# Editing a nanobody against a bacterial DUF2442 protein

The target, a DUF2442 domain-containing protein: MSAYWTVKNVEPLKEYRILLTFEKGIKKIFDMKPYLKYPMYKTLENTAVFNMVHTNGETVVWNDEIDIAPETLYEKGITYND

The starting nanobody: QLQLVESGGGLVQPGGSLRLSCAASGFPFFFHGMAWVRQPHGKGLEYIATIRVLIDEIYYSDSVKGRFTISRDNAKNTLYLQMNSLKPEDTAMYYCARLERIQGGSIAYKGQGTQVTVSS

Predicted complex (target, then binder):
Amino acid sequence: MSAYWTVKNVEPLKEYRILLTFEKGIKKIFDMKPYLKYPMYKTLENTAVFNMVHTNGETVVWNDEIDIAPETLYEKGITYND
Amino acid sequence: QLQLVESGGGLVQPGGSLRLSCAASGFPFFFHGMAWVRQPHGKGLEYIATIRVLIDEIYYSDSVKGRFTISRDNAKNTLYLQMNSLKPEDTAMYYCARLERIQGGSIAYKGQGTQVTVSS
């Protein structure tokens, strides 16, 4: 286990991507677009909804209903360097 | 359509083994932690095992620790529970559950269950 995949901050980006900052400052970009085809995520196609993403102190959340396991974001995200 | 379909339950003698499977569909399985919960007849739900997505962070209740093993195969969208050294107290309906991190890791959805009966 480990807090290293804890999402400390999230910023919505264009094209249904999110910029993630993890516990130790590592940043990654995660592309949500391929998953919007699933009915449970369809509401995120609305950019106003997508842009309301926030962290609950562990991972990203939309509308208090939709989240993603933080280890998935860490393992599948693409490392981002400022 | 989101579905969790449990299988592998049945009647077994004390000391026996069973392997439960849960087929998941309609959502990206690897986005979510998963759990096995059970409900003895006339009683509440008991979380017995949980598993994270991409690393081996696993919880077992004290009642099953050392006897049951949870695992998942993300390529097959399948969750498993290997149950060894079964006792009559393990008799219950067993449910596969998808966990949400919202509200403290509550069960967001569970299947219809598979019955496990352990008796002489």

The target site includes helical residues Y35, M40, Y41, E71, T72 and K76, and loops bearing W5 and the acidic E58, D64, E65 and D67. Numbering is sequential along each chain, not by an antibody scheme. Edited positions are the binder's, and the residues they contact are the target's.

Each round edits the best design so far, called the parent. All structures and outcomes are computed predictions, unconfirmed by measurement.

## Round 1

Does binding survive F to L at position 27 and F to Y at position 31 intact? Binder F27 touches M40, while F31 nestles among target F30, M32, Y35, Y41, I68 and T72.

Result: No, predicted binding weakens greatly, and the parent stays. No reliable pose emerges, though a hydroxyl may fit poorly in that largely nonpolar pocket.

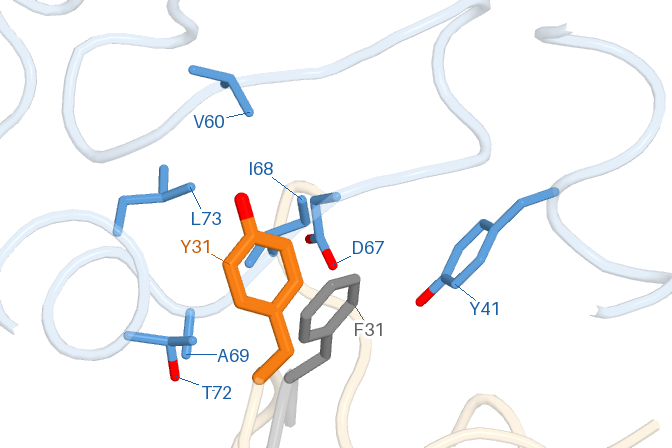
F to Y at position 31, overlaid on the parent's pose, with the old side chain gray, the new one orange and target residues including Y41, I68 and T72 blue. In every panel, a dashed line is a polar contact in that particular model; the text follows the consensus of the predictions, so the two can differ.

## Round 2

True or false: P to N at position 28, F to Y at position 30 and F to I at position 31 would boost affinity. Binder P28 touches Y35, Y38 and Y41, binder F30 touches Y35, T72 and K76, and F31 fills the pocket.

Result: False; predicted affinity falls sharply, and the edits are dropped. The binder cannot be placed with confidence, so contacts offer no explanation.

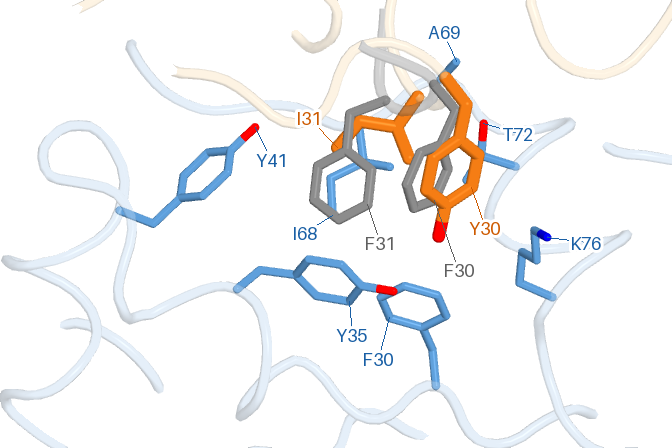
F to I at position 31 and F to Y at position 30, overlaid on the parent's pose near target Y35, Y41 and K76.

## Round 3

If we introduce R to H at position 101 and Q to R at position 103, should we expect improvement? R101 hydrogen-bonds to D67 through its backbone, and Q103 has no lasting partner.

Result: Yes, improvement is expected, and this becomes the parent. H101 keeps the backbone bond, hydrogen-bonds to E58 and rests against A69 and P70. R103 only grazes D64, so histidine may contribute more.

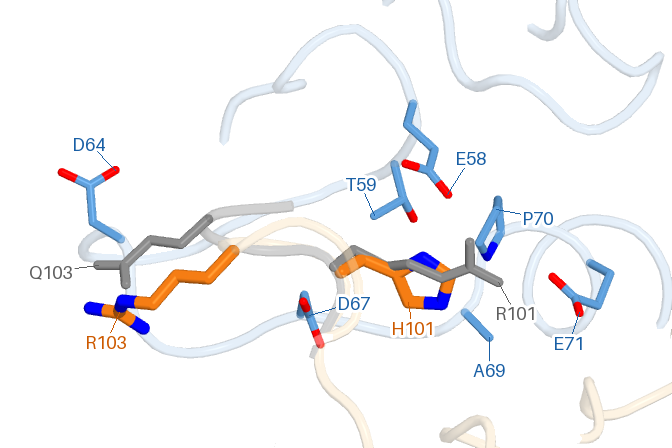
R to H at position 101 and Q to R at position 103, near target E58, D64 and D67.

## Round 4

Do H to I at position 32 and I to Y at position 102 weaken the interaction? H32 hydrogen-bonds to Y41, and I102 lies against V61 and D64 through D67.

Result: Yes, the modelled interaction weakens, and the parent stays. I32 touches M40 but loses the Y41 bond. Y102 moves over to P70 and E71, and binder R52 loses its salt bridge to E71, perhaps displaced by the ring.

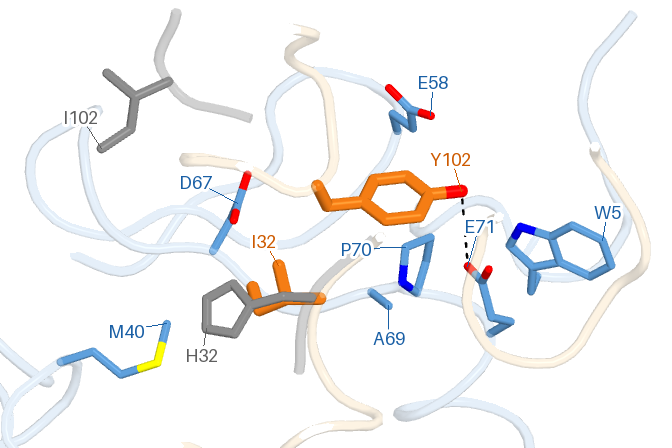
I to Y at position 102 and H to I at position 32, near target M40 and E71, with the parent overlaid on the new pose.

## Round 5

Do F to M at position 31 and R to K at position 103 hurt binding? F31 occupies the pocket, and R103 brushes D64.

Result: Yes, they hurt predicted binding and are dropped. M31 stays in the pocket but loses M32 and T72, while K103 finds no stable partner. A flexible chain probably fills the space less well than a ring.

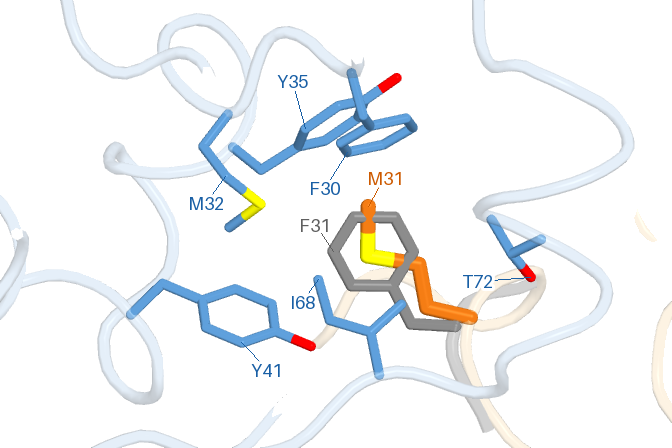
F to M at position 31, among target M32, Y35, Y41 and T72.

## Round 6

Would H to Y at position 101 and I to S at position 102 compromise the binder's hold? H101 contacts E58, D67, A69 and P70, and I102 lies along the acidic loop.

Result: Unlikely; the predicted hold stays about the same, and the parent remains. Y101 trades the E58 hydrogen bond for a backbone bond to N56. S102 covers less surface but adds a bond to D67, so gains and losses may cancel.

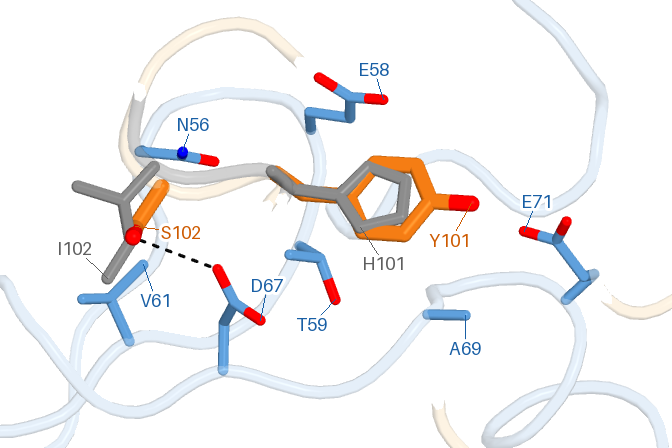
H to Y at position 101 and I to S at position 102, near target N56, E58 and D67.

## Round 7

Does binding survive F to I at position 31 and R to K at position 52 intact? F31 sits in the pocket, and R52 forms a salt bridge with E71.

Result: No, computed binding is far weaker, and the parent stays. There is no dependable pose to interpret. Lysine preserves the charge, so branched isoleucine may be the poorer fit.

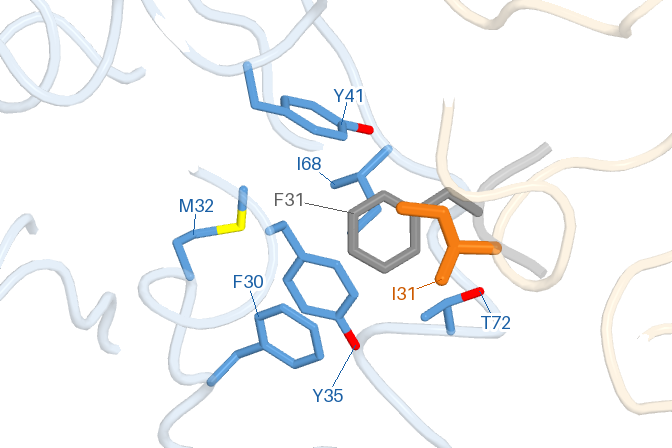
F to I at position 31, with target Y35, Y41 and I68.

## Round 8

True or false: F to D at position 30, E to S at position 100 and I to A at position 102 would boost affinity. Binder F30 leans on Y35, T72 and K76, E100 skims D67, and I102 lines the acidic loop.

Result: True, predicted affinity rises greatly, and all three edits carry forward. D30 forms a salt bridge with K76, S100 hydrogen-bonds to D67, and A102 retains V61 and D67. Binder L2 and G26 also reach M40. Better charge matching is a plausible cause, though no edit is tested alone.

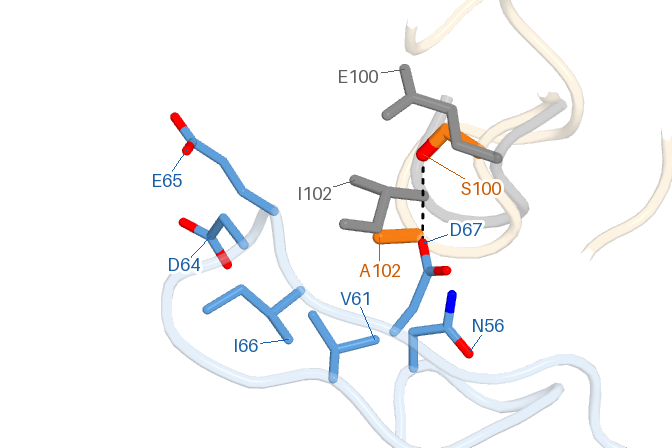
I to A at position 102 and E to S at position 100, near target V61 and D67.

## Round 9

If we introduce D to N at position 30 and I to P at position 55, should we expect improvement? D30 pairs with K76, and I55 touches W5.

Result: No, expect no meaningful change; the parent stays. N30 keeps a backbone bond to T72 but loses the salt bridge, and P55 leaves W5. Neither lost contact therefore seems essential.

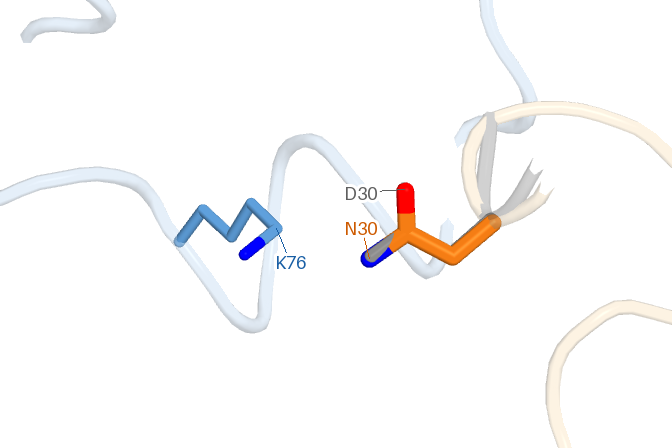
D to N at position 30, beside target K76.

## Round 10

Do P to W at position 28 and I to L at position 55 weaken the interaction? P28 rests against Y35, Y38 and Y41, and I55 against W5.

Result: Yes, the predicted interaction weakens, and both are dropped. W28 swaps packing against Y41 for a backbone bond, L55 leaves W5, and binder D30 and F31 lose K76. Since position 55 tolerates proline in round 9, tryptophan's bulk is the likelier cause.

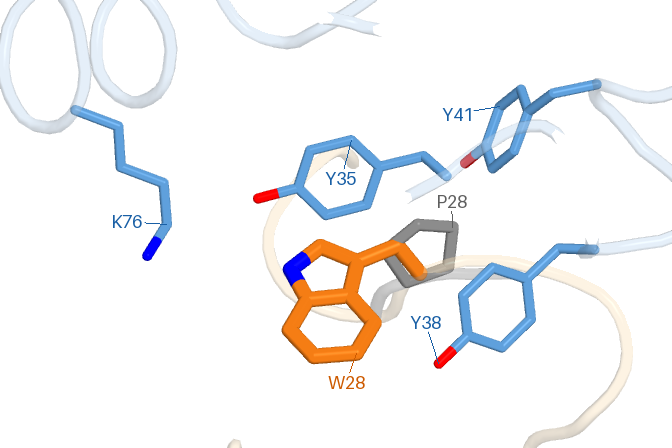
P to W at position 28, near target Y35, Y38 and Y41.

## Round 11

Do L to N at position 54 and H to I at position 101 hurt binding? L54 touches E71 and E75. H101 bonds to N56, E58 and D67 and touches A69 and P70.

Result: No, they help predicted binding, and this becomes the parent. N54 meets W5 and makes a backbone bond to E71. I101 lies against E58 and T59, keeping the backbone bond to D67. A polar residue may suit the acidic surroundings of position 54, but the two effects cannot be separated.

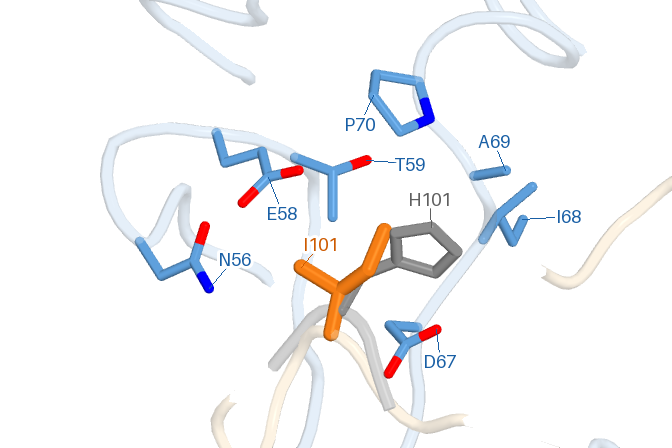
H to I at position 101, near target E58, T59 and D67.

## Round 12

Would F to L at position 31 and I to L at position 101 compromise the hold? F31 contacts the pocket and K76, while I101 rests on E58 and T59.

Result: Yes, the modelled hold loosens, and the parent stays. L101 keeps those partners, but L31 no longer reaches target F30 or K76, suggesting that leucine underfills the pocket.

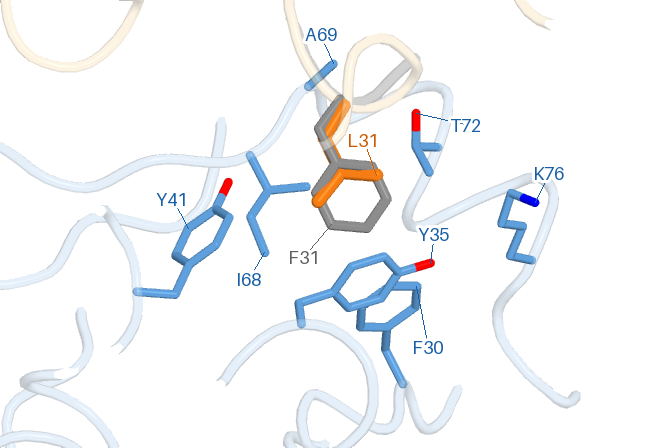
F to L at position 31, among target F30, Y35 and K76.

## Round 13

Does binding survive P to W at position 28 and R to D at position 52 intact? P28 meets the target's tyrosines, and R52 now forms salt bridges with both E58 and E71.

Result: No, predicted binding weakens severely, and both are dropped. W28 behaves as in round 10, while D52 loses the bridges and puts negative charge beside E71. That reversal probably explains the steeper decline.

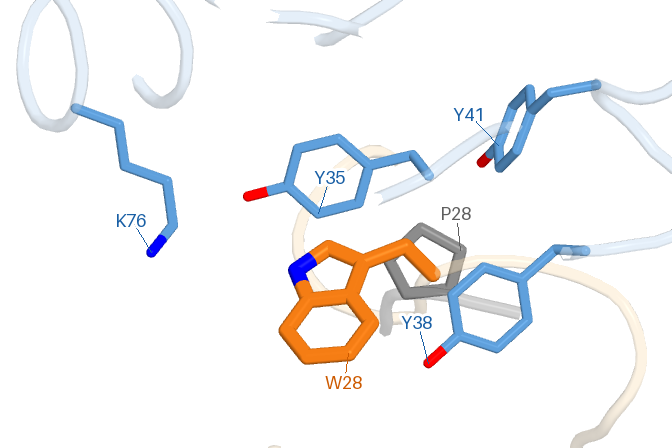
P to W at position 28, beside target Y35, Y38, Y41 and K76.

## Round 14

True or false: R to E at position 52 and V to T at position 53 would boost affinity. R52 pairs with E58 and E71, and V53 touches A69 and E71.

Result: False; computed affinity drops steeply, and the parent stays. E52 faces E71, T53 keeps only A69, and binder N54 loses W5 and E71. Repulsion between acids is again the likely reason.

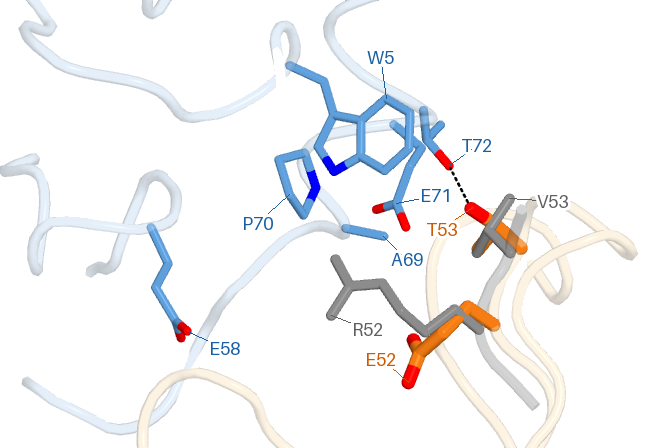
V to T at position 53 and R to E at position 52, near target E58, A69 and E71.

## Round 15

If we introduce F to L at position 31 and S to D at position 100, should we expect improvement? F31 fills the pocket, and S100 hydrogen-bonds to D67.

Result: No, expect a large decline; neither is kept. L31 loses the same contacts as in round 12, and D100 presses against the like-charged D67, which plausibly accounts for the extra cost.

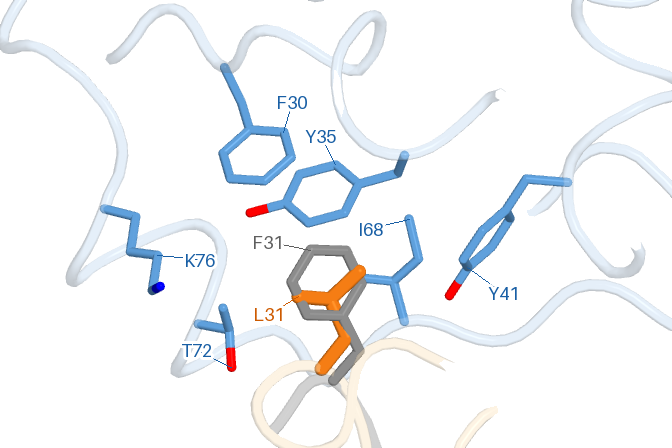
F to L at position 31, with target F30, Y41 and I68.

## Round 16

Do F to N at position 31, R to L at position 98 and A to R at position 102 weaken the interaction? F31 occupies the pocket, R98 touches M40, and A102 meets V61, E65 and D67.

Result: Yes, the predicted interaction is far weaker, and the parent stays. N31 bonds to Y41 but touches less of the pocket, and L98 scarcely reaches M40. R102 bonds to the backbone of D64, while binder R103 loses a salt bridge with E65. Lost nonpolar packing probably outweighs the new bonds.

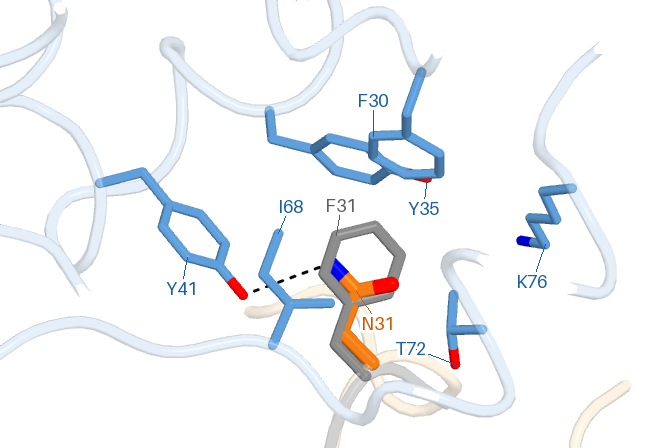
F to N at position 31, among target Y35, Y41 and I68.

## What does this target want from a binder?

The best design, predicted to bind far better than the start, combines rounds 3, 8 and 11: QLQLVESGGGLVQPGGSLRLSCAASGFPFDFHGMAWVRQPHGKGLEYIATIRVNIDEIYYSDSVKGRFTISRDNAKNTLYLQMNSLKPEDTAMYYCARLSIARGGSIAYKGQGTQVTVSS

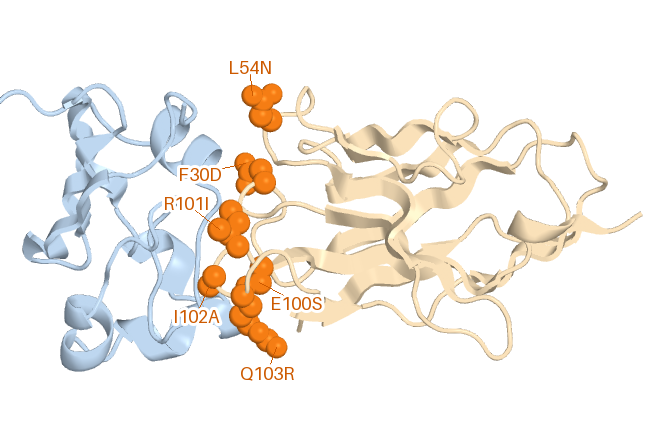
The final complex, with the target pale blue, the binder pale orange and side chains that differ from the start as orange spheres.

The predictions favor phenylalanine at binder position 31, in the pocket lined by target Y35, Y41 and I68. Every variant replacing it fares worse, although each carries other edits too. Nearby, they favor keeping compact P28 and hydrogen-bonding H32.

Against the acidic surface, they favor arginine at position 52, paired with target E58 and E71, and a small neutral residue at position 100, facing D67. Binder N54, I101, A102 and R103 complete this side, with positions 101 and 102 holding D67 through their backbones. At position 30, aspartate and asparagine appear to serve about equally.

The predictions argue against acids at positions 52 and 100, and against very large side chains at positions 28 and 102.